The target is an NTP pyrophosphohydrolase from Bacillota: MKSFGERNYDLNYWKRTGAYAVIQNDHRQFLCVEDIDGNLFLVGGGVEEKESPELALLRESIEETGHEIQIVEVIGKAERHWVSEKYPKDSQHNIGILYVCELLEKVAEPIEKETMRWVEFNYLEKHLFHEHHLYLIKQYLNIA

The starting binder is an antibody Fv: VH: EVTLKESGPALVKPTQTLTLTCTFSGFSLSTGVYIDGWIRQPPGKALEWLANIFSPDIKNYNPSLKNRLTISKDTSKNQVVLTMTNMDPVDTATYYCARYDTVEGTVWGQGTMVTVSS VL: DIQMTQSPSSLSASVGDRVTITCLASEDIYDLLAWYQQKPGKAPKLLIYATDNLDSGVPSRFSGSGSGTDYTLTISSLQPEDFATYYCQQELIRYSTFGGGTKVEIK

The site combines a helix bearing Pro53, Glu54, Leu55, Leu58, Arg59 and Ile62, strand residues from Glu68 to Lys77, and a loop around Lys50. Binder residues are marked VH or VL, unmarked residues belong to the target, and numbering is sequential along each chain. All structures here are models, and the binding outcomes are predicted from them rather than measured.

Trial 1. What happens with phenylalanine in place of VH Ser55 and leucine in place of VL Arg94?

Result: The calculation strongly disfavors the pair, so the starting design remains the reference, the best so far. There, VH Ser55 (CDR-H2) hydrogen-bonds to Glu68, while VL Arg94 (CDR-L3) forms a salt bridge with Glu54 and a hydrogen bond to the Val72 backbone. Neither replacement side chain can make these bonds, but the variant cannot be placed reliably, leaving its contacts unknown.

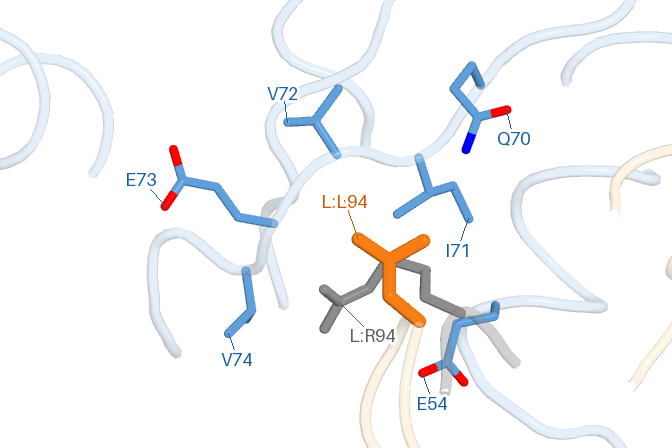
Leucine in place of VL Arg94 near Glu54 and Val72, with the old side chain gray, the new one orange and target residues blue. Each close-up shows one of several predicted models, with close polar atoms joined by dashes; a bond that most other predictions lack is treated as absent in the text.

Trial 2. How does the design fare with isoleucine in place of VH Val33 and serine in place of VL Tyr95?

Result: Binding is predicted to be greatly impaired. VH residue 33 (CDR-H1) trades Leu55 for Leu58, and VH Phe54 loses Leu55 and Ile62. VL residue 95 has no lasting target contact in either form, so any effect there may come through the shape of CDR-L3.

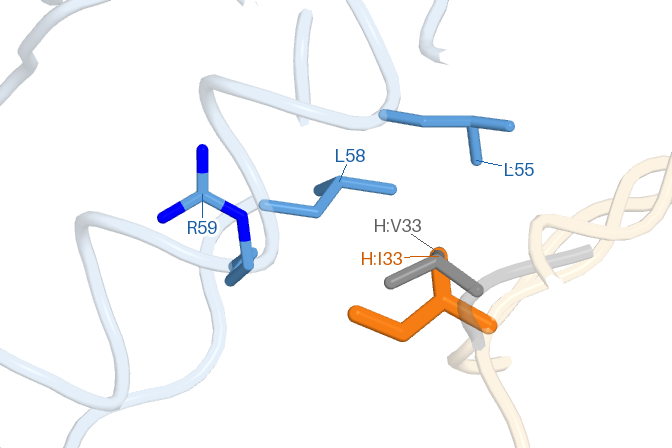
Isoleucine in place of VH Val33 near Leu55, Leu58 and Arg59, with the old binder superimposed on the new pose.

Trial 3. What about leucine in place of VH Phe54 and aspartate in place of VL Leu92?

Result: This variant is disfavored by the calculation. The CDR-H2 ring lies against Leu55, Leu58 and Ile62, whereas the smaller leucine only grazes Leu58. In CDR-L3, packing against Glu54 gives way to a negative charge beside it, which probably repels.

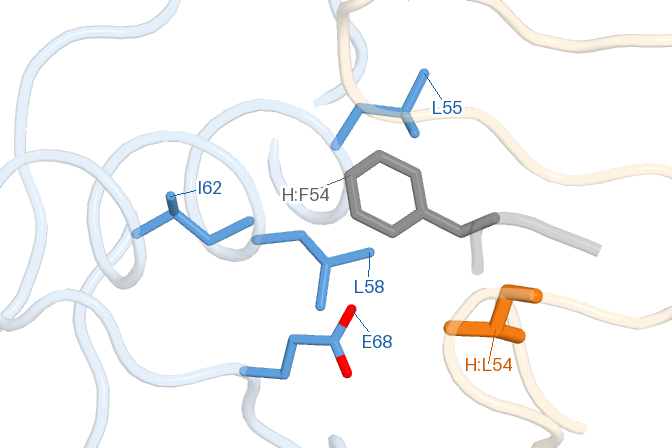
Leucine in place of VH Phe54 near Leu55, Leu58 and Ile62.

Trial 4. What follows from aspartate in place of VH Thr102 and tyrosine in place of VL Arg94?

Result: Predicted binding is about the same, and the reference stays. VH Asp102 (CDR-H3) keeps Glu51 but loses Leu55, and brings like charge near Glu48 and Glu51. VL Tyr94 rests on Ile71 and exchanges the Glu54 salt bridge for a backbone hydrogen bond, suggesting that the bridge is dispensable.

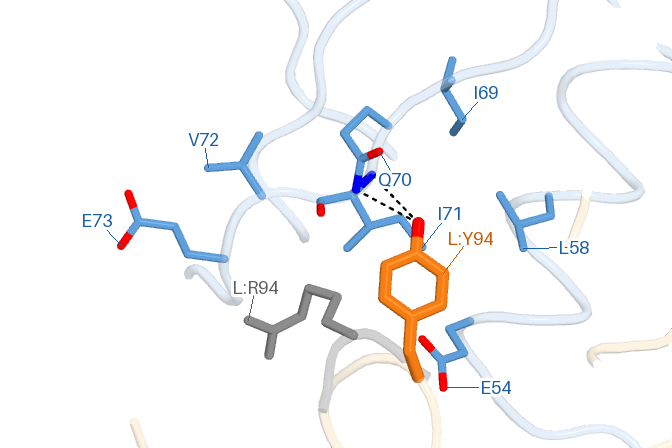
Tyrosine in place of VL Arg94 near Glu54 and Ile71.

Trial 5. What does leucine in place of VH Phe54 do alongside asparagine in place of VH Pro56?

Result: The pair is predicted to improve binding and becomes the reference. Proline makes no stable contact, but asparagine reaches Glu68 and hydrogen-bonds to the Ile69 backbone. Elsewhere, VL Tyr49 gains a bond to the Lys50 backbone, and VH Ser55 loses its bond to Glu68. The leucine again only grazes Leu58, so asparagine is the likelier contributor, though it is not tested alone.

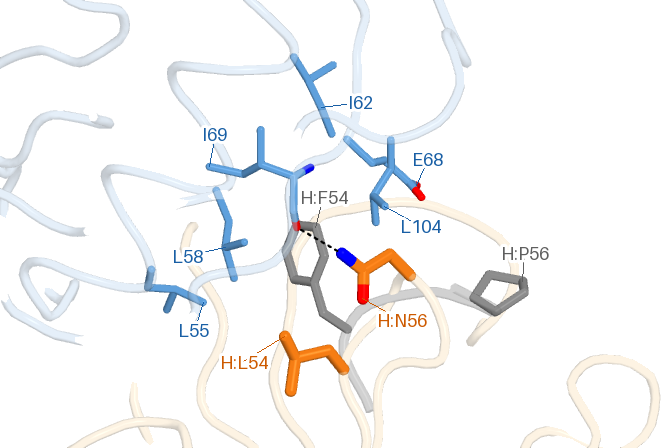
Leucine in place of VH Phe54 and asparagine in place of VH Pro56 near Leu58, Glu68 and Ile69.

Trial 6. What is the effect of glutamate in place of VL Tyr49 and tyrosine in place of VL Leu92?

Result: These mutations are heavily disfavored by the calculation. The framework tyrosine lies against Lys50 and Glu51 and bonds to the Lys50 backbone, while glutamate hardly reaches that loop. New packing of VL Tyr92 on Val74 apparently cannot compensate.

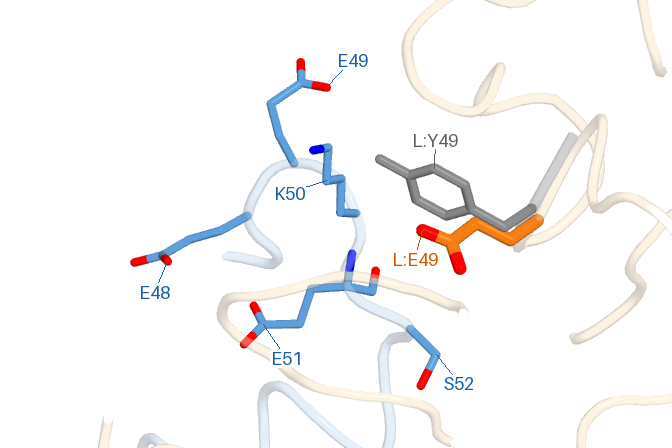
Glutamate in place of VL Tyr49 near Lys50, Glu51 and Ser52.

Trial 7. How do isoleucine in place of VH Val33, lysine in place of VH Tyr100 and serine in place of VL Leu92 combine?

Result: The calculation favors them, and all three enter the reference. Isoleucine's extra carbon extends the packing from Leu58 and Arg59 to Ile62. The other positions touch the target only lightly before and after, although lysine in CDR-H3 may suit this glutamate-rich site. The same isoleucine appears in disfavored trial 2, so it cannot simply take the credit.

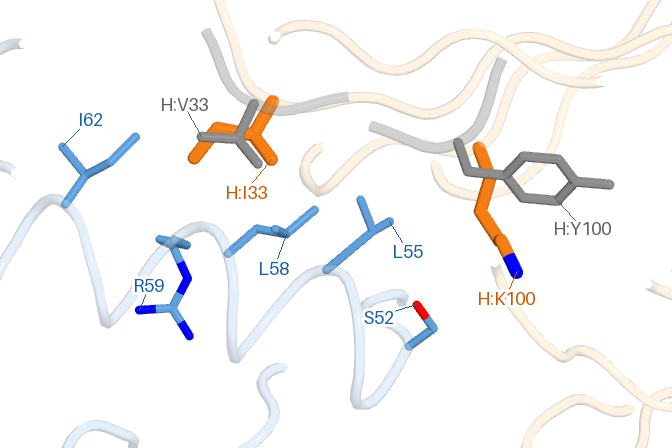
Isoleucine in place of VH Val33 and lysine in place of VH Tyr100 near Leu55, Leu58 and Ile62.

Trial 8. What comes of tyrosine in place of VH Asp101 and lysine in place of VL Leu32?

Result: They are predicted to impair binding severely. VH Asp101 only skims Lys50 and Leu55, while VL Leu32 (CDR-L1) sits against Pro53. A charge may fit that nonpolar contact poorly, but no dependable pose is available to show it.

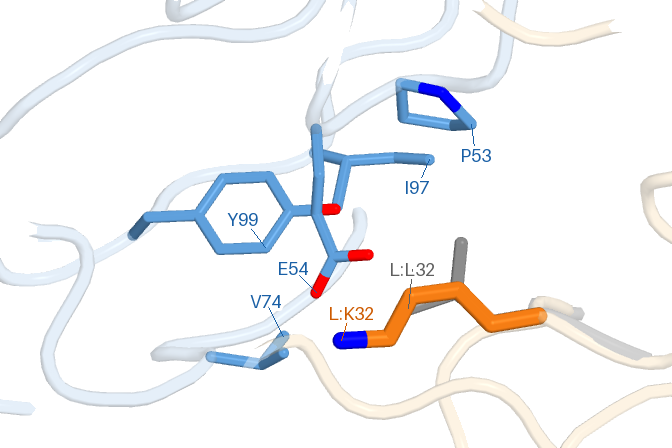
Lysine in place of VL Leu32 near Pro53 and Tyr99, with the variant superimposed on the earlier pose.

Trial 9. What about aspartate in place of VH Asn56, histidine in place of VL Tyr30 and glycine in place of VL Asp31?

Result: The set is disfavored by the calculation. Aspartate puts like charge beside Glu68. In CDR-L1, histidine keeps Val74 and Gly76 but loses Lys77, and glycine removes the Lys77 salt bridge. A new bridge from VL Asp52 to Lys15 seems insufficient to offset this.

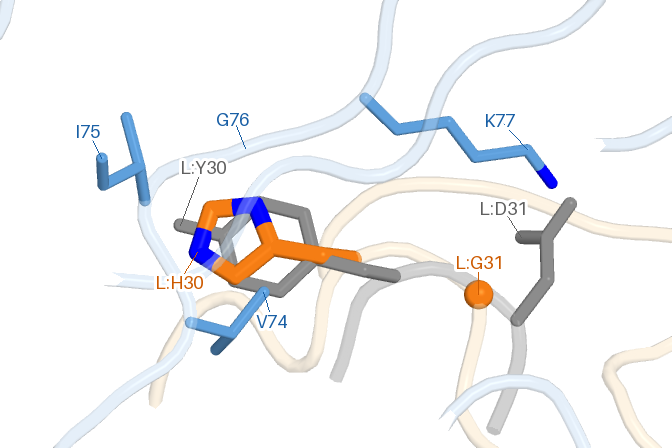
Histidine in place of VL Tyr30 and glycine in place of VL Asp31 near Val74, Gly76 and Lys77.

Trial 10. What happens with tryptophan in place of VH Ile33, valine in place of VH Asp101 and aspartate in place of VL Ser92?

Result: Predicted binding is impaired. Tryptophan keeps Arg59 and Ile62 but loses Leu58, perhaps because of its bulk. Valine remains peripheral, and VL Asp92 loses a faint contact with Glu54. The backbone hydrogen bond from VL Ile93 to Glu54 also disappears, although VH Thr102 gains a bond to Glu51.

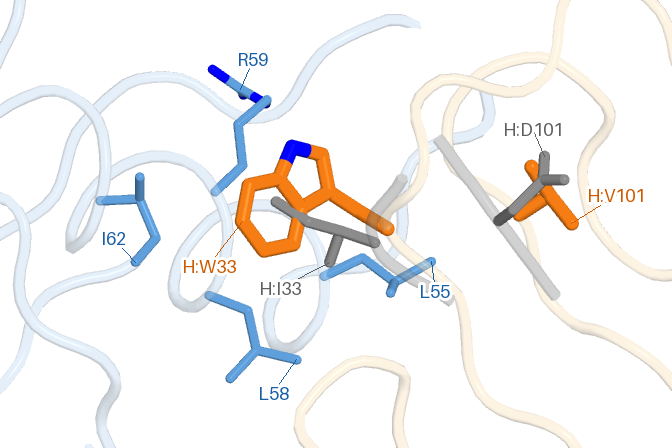
Tryptophan in place of VH Ile33 and valine in place of VH Asp101, shown with Leu55, Leu58, Arg59 and Ile62.

Trial 11. How does the binder respond to phenylalanine in place of VH Lys100 and proline in place of VL Tyr30?

Result: The calculation disfavors this by a wide margin. Phenylalanine, like lysine, only brushes Leu55. The tyrosine spans Val74, Gly76 and Lys77, whereas proline reaches only Val74 and may also distort CDR-L1.

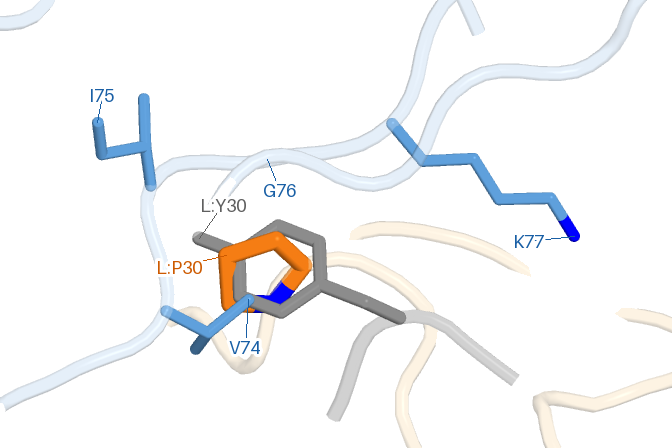
Proline in place of VL Tyr30 near Val74, Gly76 and Lys77.

Trial 12. What follows from arginine in place of both VH Ile58 and VH Asp101, with asparagine in place of VL Tyr30?

Result: A large impairment of binding is predicted. The mutations remove the CDR-H2 isoleucine resting on Gln70 and the ring covering Val74, Gly76 and Lys77. The variant has no trustworthy pose, so the cause remains unresolved.

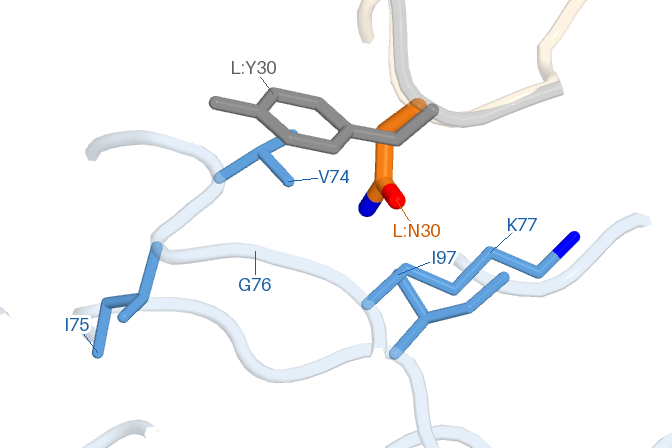
Asparagine in place of VL Tyr30 near Val74 and Lys77, with the variant superimposed on the earlier pose.

Trial 13. What do glutamine in place of VL Tyr49, lysine in place of VL Glu91 and tryptophan in place of VL Arg94 do?

Result: Together they are strongly disfavored by the calculation. Glutamine loses the Lys50 backbone bond, lysine makes no lasting contact, and tryptophan meets Ile71 without arginine's bond to Val72. The binder also shifts and VL Ile93 loses its Glu54 bond, making the individual effects hard to separate.

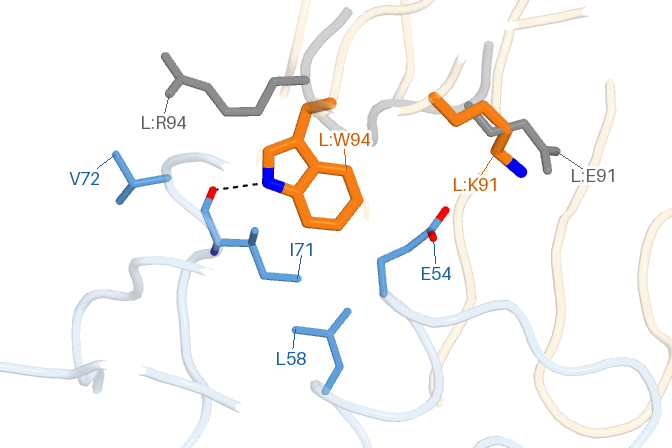
Tryptophan in place of VL Arg94 and lysine in place of VL Glu91 near Glu54, Ile71 and Val72.

Trial 14. What about glutamine in place of VH Ile33, with aspartate in place of both VH Lys100 and VL Tyr49?

Result: This combination is predicted to impair binding. VH Asp100 gains a hydrogen bond to Ser52 and packing on Leu55. Those gains appear outweighed, as glutamine gives up Ile62, VL Asp49 leaves Lys50, and VL Ile93 again loses its Glu54 bond.

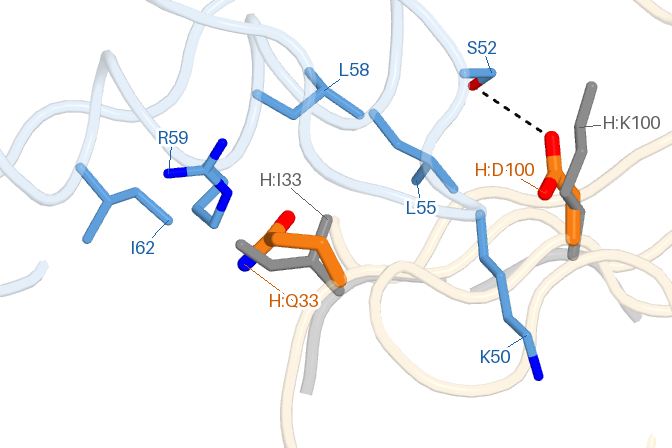
Glutamine in place of VH Ile33 and aspartate in place of VH Lys100 near Ser52, Leu55, Leu58 and Ile62.

Trial 15. What is the effect of asparagine in place of VH Ile58 and histidine in place of VL Leu32?

Result: The calculation disfavors the pair. Asparagine maintains the Gln70 contact, while histidine leaves Pro53 to hydrogen-bond with Tyr99. That new bond may not repay the lost nonpolar packing and the broken bond between VL Ile93 and Glu54.

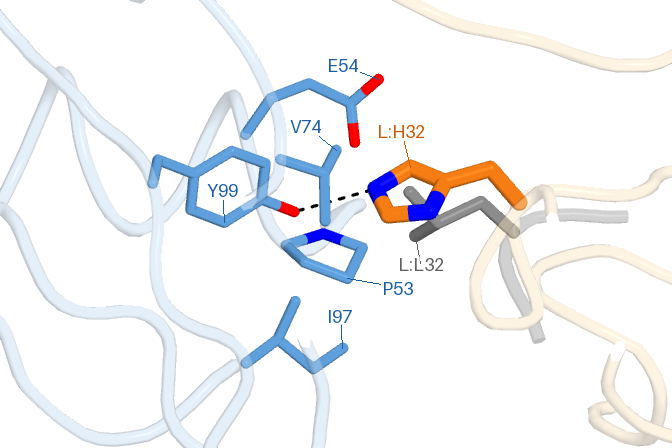
Histidine in place of VL Leu32 near Pro53 and Tyr99.

Trial 16. How do phenylalanine in place of VH Ser55 and leucine in place of VL Arg94 fare on the current reference?

Result: They are predicted to improve binding and are carried forward. VH Ser55 by now has no stable contact, and phenylalanine reaches Leu58, Ile62 and Glu68. Leucine gives up the Val72 bond and merely skims the strand, while VH Asn56 gains a bond to Glu68.

These are the very mutations disfavored in trial 1. Since then, VH Phe54 has become leucine, plausibly freeing room for a neighboring ring, and VL Arg94 no longer has a salt bridge to lose.

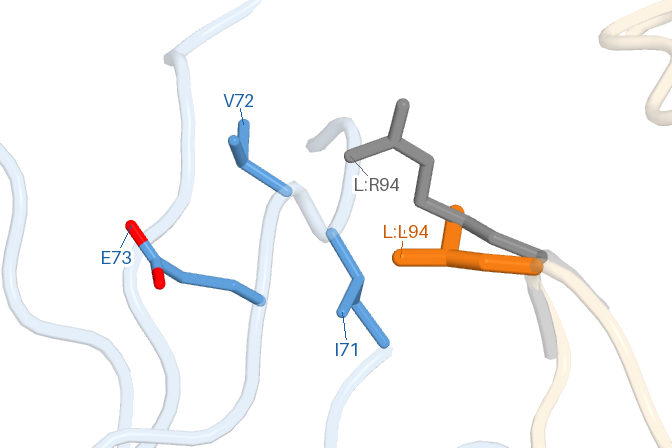
Leucine in place of VL Arg94 near Ile71, Val72 and Glu73.

Trial 17. What comes of valine in place of VH Ile35 and aspartate in place of VH Glu104?

Result: Predicted binding is essentially unchanged, and the reference stands. The shorter valine in CDR-H1 loosens the Leu55 contact, and either acid in CDR-H3 scarcely reaches Lys50. VL Ile93 also loses Ile71, at little apparent cost.

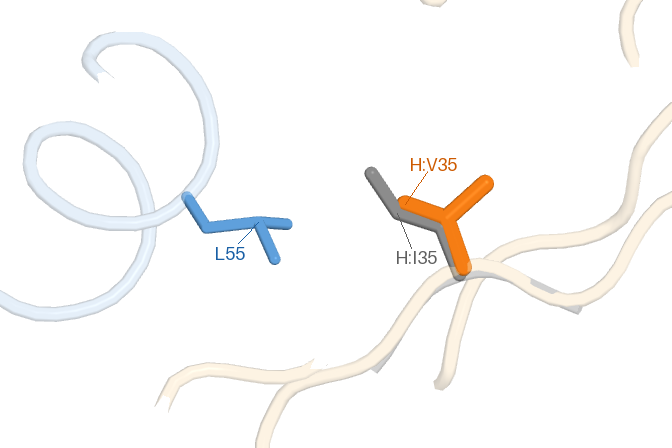
Valine in place of VH Ile35 beside Leu55.

The best design, from trial 16, is predicted to bind far better than the start, with a confidently modeled interface: VH: EVTLKESGPALVKPTQTLTLTCTFSGFSLSTGIYIDGWIRQPPGKALEWLANILFNDIKNYNPSLKNRLTISKDTSKNQVVLTMTNMDPVDTATYYCARKDTVEGTVWGQGTMVTVSS VL: DIQMTQSPSSLSASVGDRVTITCLASEDIYDLLAWYQQKPGKAPKLLIYATDNLDSGVPSRFSGSGSGTDYTLTISSLQPEDFATYYCQQESILYSTFGGGTKVEIK

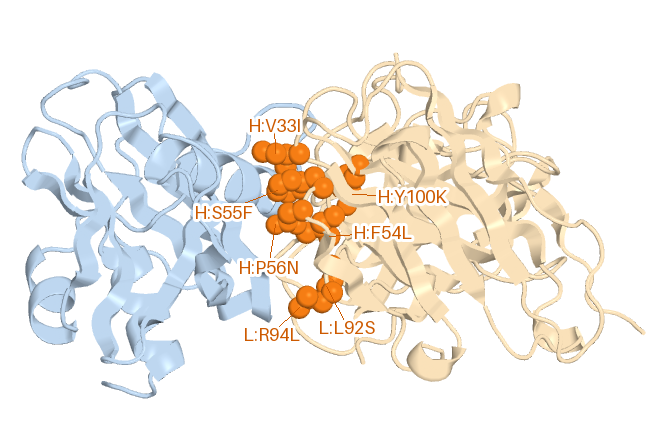
The final complex, with the target pale blue, the binder pale orange and side chains that differ from the start as orange spheres.

On this target, the predictions favor nonpolar cover for the helix: VH Ile33 on Leu58 and Arg59, and VH Phe55 on Leu58 and Ile62, with the smaller VH Leu54 beside it. They favor a neutral hydrogen-bonding side chain, VH Asn56, at Glu68, with VH Ile58 against Gln70. VH Lys100, VL Ser92 and VL Leu94 belong to favored combinations, but their separate contributions are unknown.

The calculation also favors keeping aromatic VL Tyr30 along the strand, acidic VL Asp31 at Lys77, nonpolar VL Leu32 on Pro53, VL Tyr49 at Lys50, and the VL Ile93 backbone bond to Glu54. Every variant that gives up one of these is disfavored, though each carries several mutations. New acids beside Glu54 or Glu68 also look best avoided, although one near Glu51 is tolerated. Each preference depends on its surroundings, since the same mutations can be disfavored in one design and favored in another.